# Editing a nanobody against a DMP19 domain protein

Our target was the DNA mimic protein DMP19 C-terminal domain-containing protein from Paenibacillus.

Target sequence: MLEQVSDSKRYKGEIKIIFSKDYIFQRYDTDREKISEMLIAMSRNNRTFESLNESERTLSLACRLDGEIGNGGLSQYFLNSEGVYIEETIKCLQSLNAHEHRKIFDQASTAYLSNEDEETKYKYWSDLTEKYDRIDYNLIYKLLIEFVRNHWNDFE

Starting nanobody, numbered sequentially rather than by an antibody scheme: QVQLQESGGGLVQAGGSLRLSCAASGYTFSTSTMGWYRQAPGKEREFVAAISFFGSIHYADSVKGRFTISRDNAKNTVYLQMNSLKPEDTAVYYCAAYDTTGPVKVYWGQGTQVTVSS

The two are predicted to dock like this:
Amino acid sequence: MLEQVSDSKRYKGEIKIIFSKDYIFQRYDTDREKISEMLIAMSRNNRTFESLNESERTLSLACRLDGEIGNGGLSQYFLNSEGVYIEETIKCLQSLNAHEHRKIFDQASTAYLSNEDEETKYKYWSDLTEKYDRIDYNLIYKLLIEFVRNHWNDFE
Amino acid sequence: QVQLQESGGGLVQAGGSLRLSCAASGYTFSTSTMGWYRQAPGKEREFVAAISFFGSIHYADSVKGRFTISRDNAKNTVYLQMNSLKPEDTAVYYCAAYDTTGPVKVYWGQGTQVTVSS
Repeated sequence: MLEQVSDSKRYKGEIKIIFSKDYIFQRYDTDREKISEMLIAMSRNNRTFESLNESERTLSLACRLDGEIGNGGLSQYFLNSEGVYIEETIKCLQSLNAHEHRKIFDQASTAYLSNEDEETKYKYWSDLTEKYDRIDYNLIYKLLIEFVRNHWNDFE
Repeated sequence: QVQLQESGGGLVQAGGSLRLSCAASGYTFSTSTMGWYRQAPGKEREFVAAISFFGSIHYADSVKGRFTISRDNAKNTVYLQMNSLKPEDTAVYYCAAYDTTGPVKVYWGQGTQVTVSS
């Protein structure tokens, strides 16, 4: 039966299902699952970061930061990002009211901008990563959910 | 176009103090980090200190406890208070402003000479 056709689009003879925000929030139970599915929906149709609106970029940047730190710490974040969008990431964390995350990222970014050797920066980032890891690991996702609800019309 | 104007350099005896200033104009970054570098003759330019718009500070180990960076965001001005100066601090001091809206770009001032005599 075609009960889910309203959430689907046809592309070159294939049917792709693009979940709406309403479907995602109804179907998934945890904050992490909801945000993860929102990110997947935002990335479909080969959308680039530059095509995202400000609210969509907030989810993208915050989740990139949190995911990279969780996988390999602040050193991995800076290795992979190469410092791109430092300013916008700080602003996103402010918009989320993620004050501890923002403070730590601001400190780490200030050190990144120095031309000190990598060993010196890695030691500093390791200490900051430990501080980041002491934050309740669910907090940023709770704040992202609040952000999405407050900016509901910016999401599809 | 970014313009950085350093001031406050000069000649001082070892153990003395100087205060450097750097005013940024011509281009407004939303939340720029600013900093100080120095270059002695025949050496590479080295990091001294940086301060973010939000007040996060990072110092090179060689100046910790002797130098203090601060900023006045209303004036887009950064300061470097240099105390307990040593002959090894002799260098041209450069103000830096960072554009971090995309890939990092650094803008440099003209430099101000600091000479510390023994």

Nobody measured binding here; every structure and outcome was a computed prediction.

## Trial 1: S56->M

We began with S56->M in the binder's CDR2, which was flagged as probably far looser than the parent sequence, our best design at any given point. The serine had hydrogen-bonded to target D106 and rested against D106 and Q107. With methionine, the model found no reliable pose. Presumably a long, nonpolar chain could not stand in for a small hydroxyl beside that carboxylate, and the serine stayed.

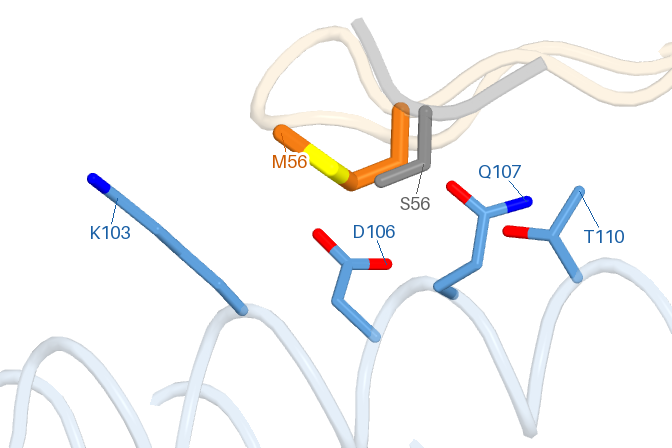
Binder edit S56->M is shown with target K103, D106, Q107 and T110, the old side chain gray, the new one orange and the target residues blue. Dashes in these pictures mark polar contacts in a single prediction; the description keeps to bonds found in a majority of the models.

## Trial 2: G55->D

For the binder carrying G55->D, one position earlier, predicted association was strongly disfavored relative to the parent sequence. The glycine had made no lasting contact, yet the variant could not be placed with confidence. Perhaps the turn needed glycine's flexibility, or a new negative charge sat poorly near target D106. The edit was dropped.

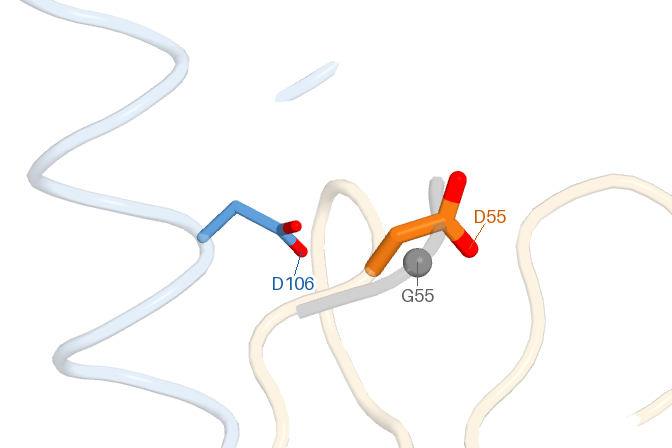
Binder edit G55->D is laid onto the parent's pose beside target D106.

## Trial 3: F54->V and T101->S

The variant with F54->V in CDR2 and T101->S in CDR3 was predicted to bind far worse. Binder F54 had lain against target I90, Q94 and D106, while binder T101 only grazed target Y85 and E87. No dependable pose remained to show which edit did the damage, and neither was kept.

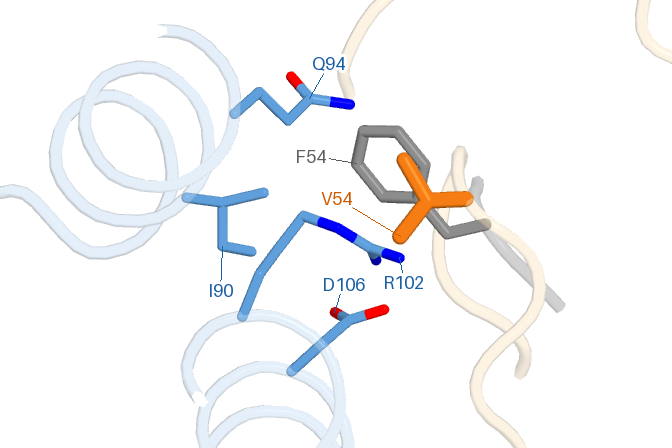
Binder edit F54->V is shown with target I90, Q94, R102 and D106.

## Trial 4: F54->N and Y98->Q

Where F54->N and Y98->Q were made, modelled affinity fell steeply. Binder Y98, in CDR3, had both leaned on target L113 and hydrogen-bonded to its backbone. Trading two aromatic rings for polar amides plausibly removed useful nonpolar surface, but with no convincing complex we could not divide the blame. The parent sequence stood.

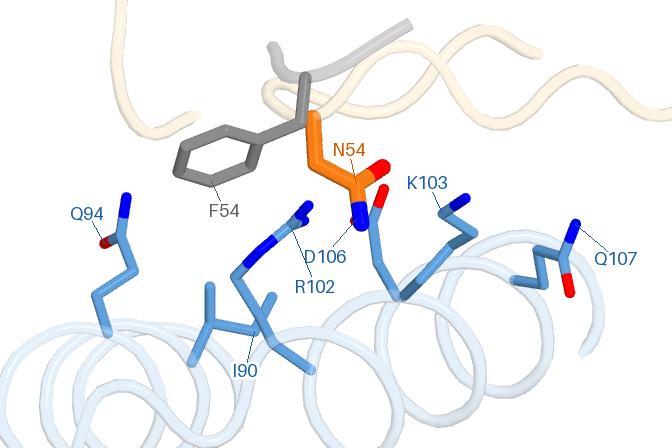
Binder edit F54->N is laid onto the parent's pose near target I90, Q94, R102 and D106.

## Trial 5: H58->Y

With H58->Y made in CDR2, binding was expected to be poorer. The histidine had touched target A111 and Y124 and hydrogen-bonded to target E116. Tyrosine kept all that and reached target S114 too, so the local contacts did not explain the loss. The pose shifted, however, suggesting that this binder had to move to fit the larger ring. Histidine stayed.

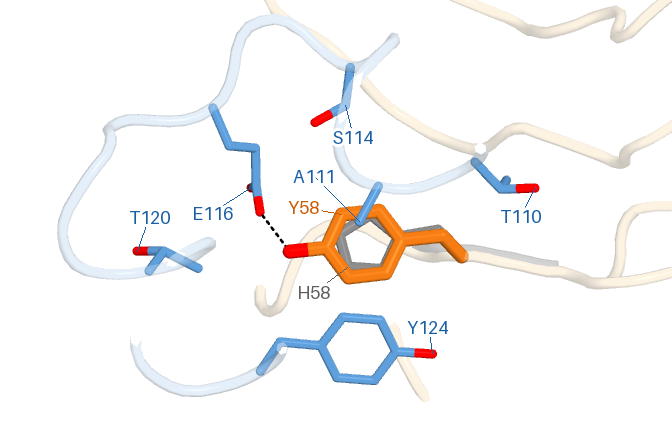
Binder edit H58->Y is shown with target A111, S114, E116 and Y124.

## Trial 6: F54->A and T101->S

Per the model, binding after F54->A and T101->S moved upward, and both edits entered the parent sequence. Alanine only brushed the patch that phenylalanine had covered, and serine remained as peripheral as threonine. Elsewhere, binder F53 settled against target E87 and I90, and the backbone of binder S56 gained a hydrogen bond to target D106, although binder T31 lost its bond to target E87.

Trial 3 had differed only in having valine at position 54, so alanine accounted for the gap between those variants. It may have let CDR2 reseat itself, but whether T101->S also helped remained unknown.

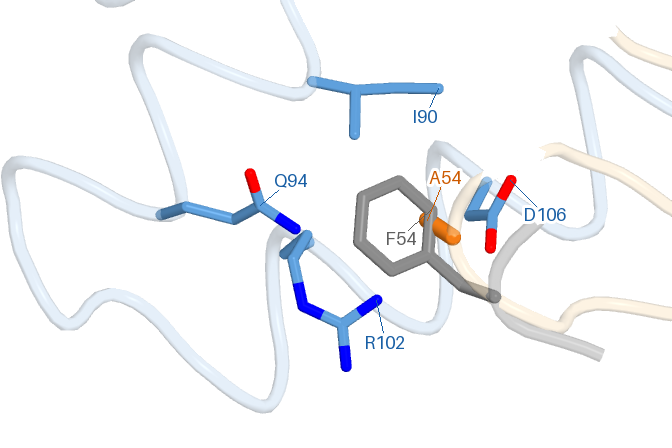
Binder edit F54->A is shown with target I90, Q94, R102 and D106.

## Trial 7: G55->D

On the new parent sequence, G55->D was flagged by the model as probably looser. Glycine had lightly touched target D106, whereas aspartate found no steady partner. Farther away, binder framework residues R45 and F47 lost their backbone hydrogen bonds to target N115. A disturbed turn had apparently affected how the whole nanobody sat, and glycine was retained.

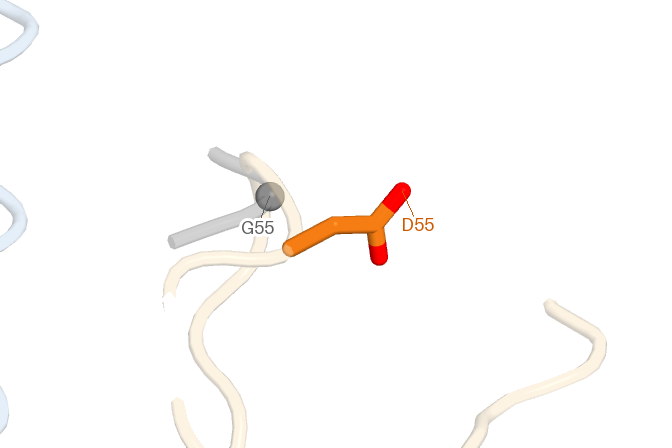
Binder edit G55->D is shown with no target residue near enough to draw.

## Trial 8: G55->D and H58->Y

For the binder carrying both G55->D and H58->Y, computed association was heavily disfavored. Binder H58 had sat against target T110, A111 and Y124 while bonding to E116, but the variant yielded no trustworthy pose. Aspartate was a natural suspect, having hurt this parent sequence alone, though adding tyrosine deepened the loss. The pair was discarded.

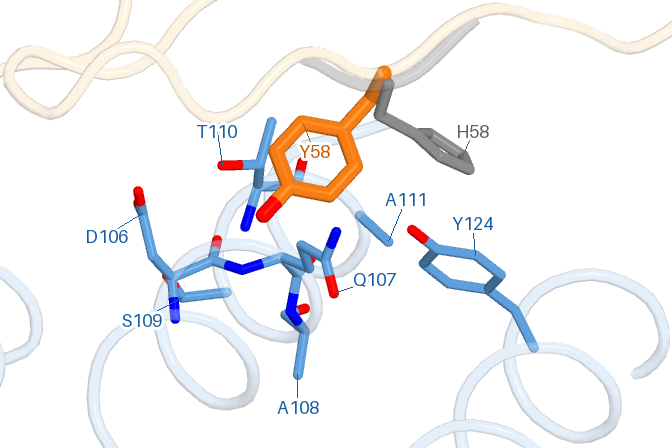
Binder edit H58->Y is laid onto the parent's pose near target T110, A111 and Y124.

## Trial 9: S32->L and H58->Y

The variant with S32->L and H58->Y probably bound better, by the model's estimate, and became the parent sequence. Binder Y58 preserved histidine's contacts, including the hydrogen bond to target E116, and added packing against target S114 and E116. That broader coverage suited a larger ring with a polar tip.

Binder position 32, in CDR1, had no stable contact before or after. Still, tyrosine alone had hurt in trial 5, so we could not simply credit it. Its fit may have depended on L32 or on the edits from trial 6.

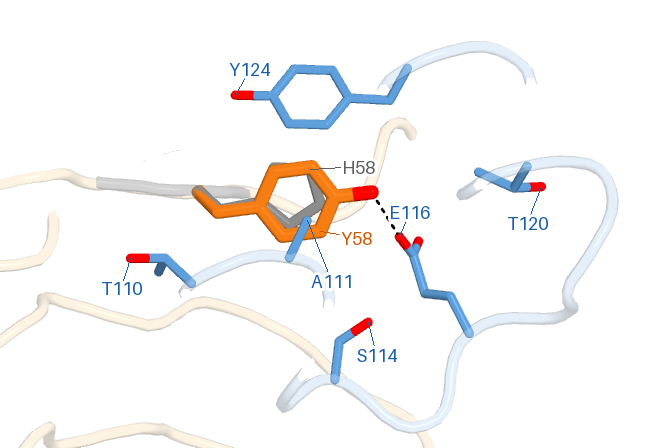
Binder edit H58->Y is shown with target T110, A111, S114, E116 and Y124.

## Trial 10: S52->H and S56->Q

Where S52->H and S56->Q were made in CDR2, predicted affinity dropped sharply. Both serines had hydrogen-bonded to target D106, with S56 also bonding to the backbone of target Q107. The replacements could form hydrogen bonds in principle, yet no credible pose emerged. Polarity was apparently not enough where the partners lay so close, and the serines stayed.

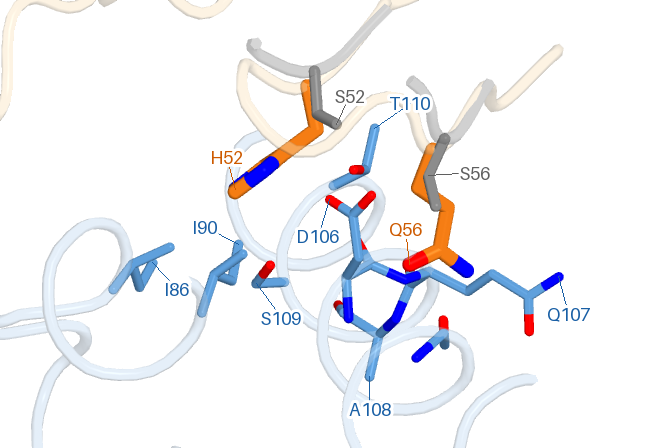
Binder edits S52->H and S56->Q are laid onto the parent's pose near target D106, Q107 and T110.

## Trial 11: D99->R

With D99->R made in CDR3, binding was expected to be better. The aspartate had held a negative charge close to target E87, itself negative. Arginine formed no persistent contact, so relief of repulsion was a likelier explanation than a salt bridge. Its neighbors also engaged: binder S101 packed against target E87 and hydrogen-bonded to target E88, and the backbone of binder G102 bonded to E88 too. The edit was carried forward.

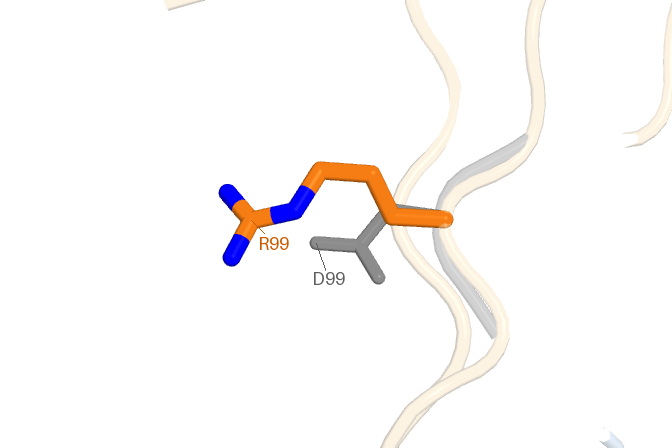
Binder edit D99->R is shown with no target residue close enough to appear.

## Trial 12: A54->I

Per the model, binding after A54->I moved neither up nor down appreciably. Isoleucine pressed against target I90, R102 and D106, which alanine had only skimmed, but binder S56 lost its hydrogen bond to the backbone of target Q107. The gain and loss may have cancelled, and the parent sequence kept alanine.

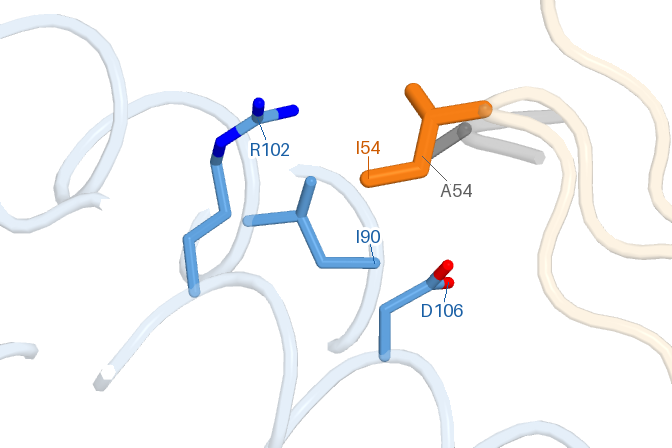
Binder edit A54->I is shown with target I90, R102 and D106.

## Trial 13: S52->M and Y58->L

The pair S52->M and Y58->L was flagged in the prediction as far looser than the parent sequence. Methionine lay against target D106, S109 and T110 but gave up serine's hydrogen bond to D106. Leucine held on to target T110 and A111 while losing S114, E116 and Y124. Binder S56 also lost its bond to the target Q107 backbone. Nonpolar packing seemed a poor exchange for these polar links, though neither edit was isolated. Both were dropped.

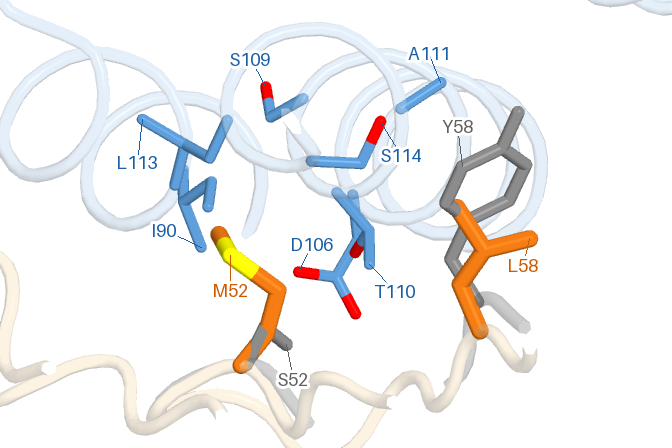
Binder edits S52->M and Y58->L are shown with target D106, S109, T110, A111 and S114.

## Trial 14: A54->R and Y98->V

For the binder carrying A54->R and Y98->V, modelled association was strongly disfavored. No pose was reliable enough to inspect. Valine lacked the reach and hydroxyl with which tyrosine had engaged target L113, and arginine may have been unwelcome near target R102. Either could have been responsible, and the parent sequence was unchanged.

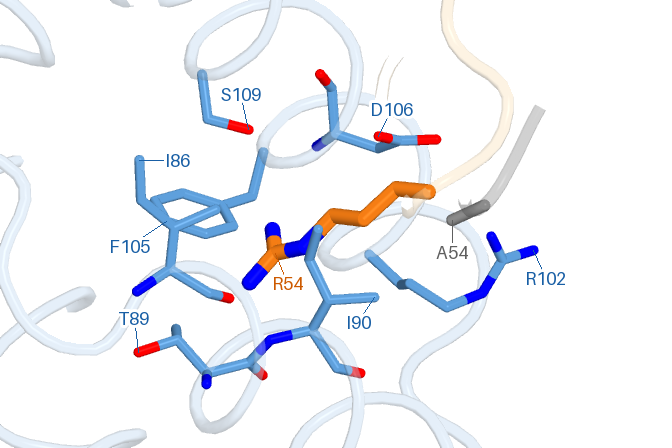
Binder edit A54->R is laid onto the parent's pose near target I90, R102, F105 and D106.

## Trial 15: F53->D and S56->G

The variant with F53->D and S56->G, both in CDR2, was predicted to bind worse. Binder F53 had rested on target E87 and I90, whereas aspartate held no contact, possibly repelled by E87. Glycine kept the backbone hydrogen bond to target D106 but lost serine's other bonds and packing with target D106 and Q107. Each edit removed contacts, so neither took sole blame, and neither was kept.

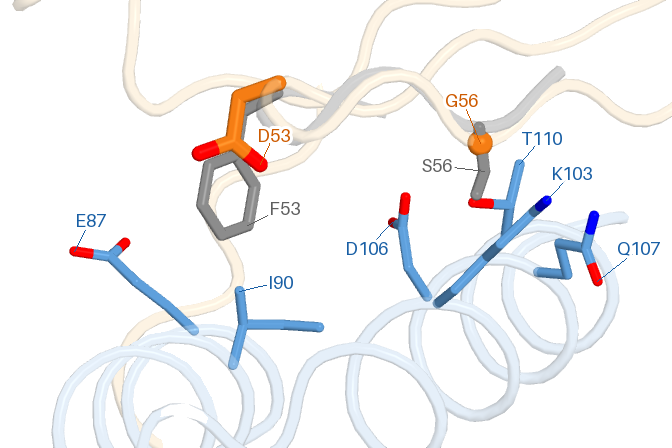
Binder edits F53->D and S56->G are shown with target E87, I90, D106 and Q107.

## What the target wanted

The best design came from trial 11, carried S32->L, F54->A, H58->Y, D99->R and T101->S, and was predicted to bind far better than the start, with a confidently modelled interface.

Final sequence: QVQLQESGGGLVQAGGSLRLSCAASGYTFSTLTMGWYRQAPGKEREFVAAISFAGSIYYADSVKGRFTISRDNAKNTVYLQMNSLKPEDTAVYYCAAYRTSGPVKVYWGQGTQVTVSS

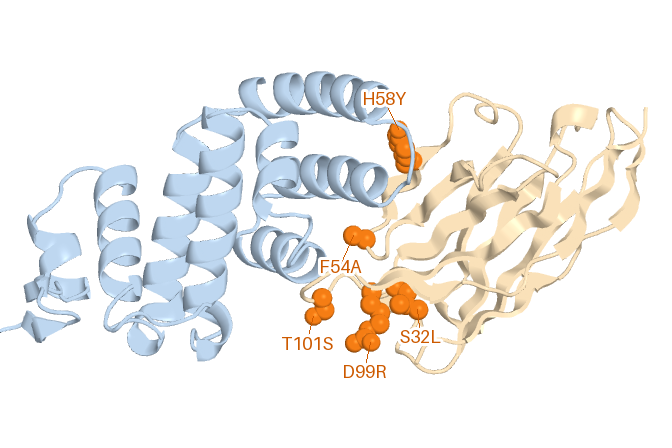
The final complex is shown with the target pale blue, the binder pale orange and the side chains that differ from the start as orange spheres.

The predictions favored small hydroxyl side chains at binder positions 52 and 56 to hold target D106, with F53 covering target E87 and I90. They favored glycine at binder position 55. Position 54 followed no simple size rule, since alanine and isoleucine performed alike while valine fared badly in an earlier background. At binder position 58, they favored a ring able to hydrogen-bond to target E116, with tyrosine's value depending on the accompanying edits.

Target L113 was surrounded by binder T33, Y37, Y98, T100 and V104, with both tyrosines bonding to its backbone, while binder R45 and F47 held target N115. Of these binder residues only Y98 was edited, and never alone, so the case for keeping them rested mostly on the modelled structure.

Finally, the predictions favored avoiding acidic side chains at binder positions 55 and 99, and possibly 53, which faced an already acidic surface. On the evidence of paired edits, they also argued against enlarging the serines at 52 and 56 or giving up the rings at 58 and 98.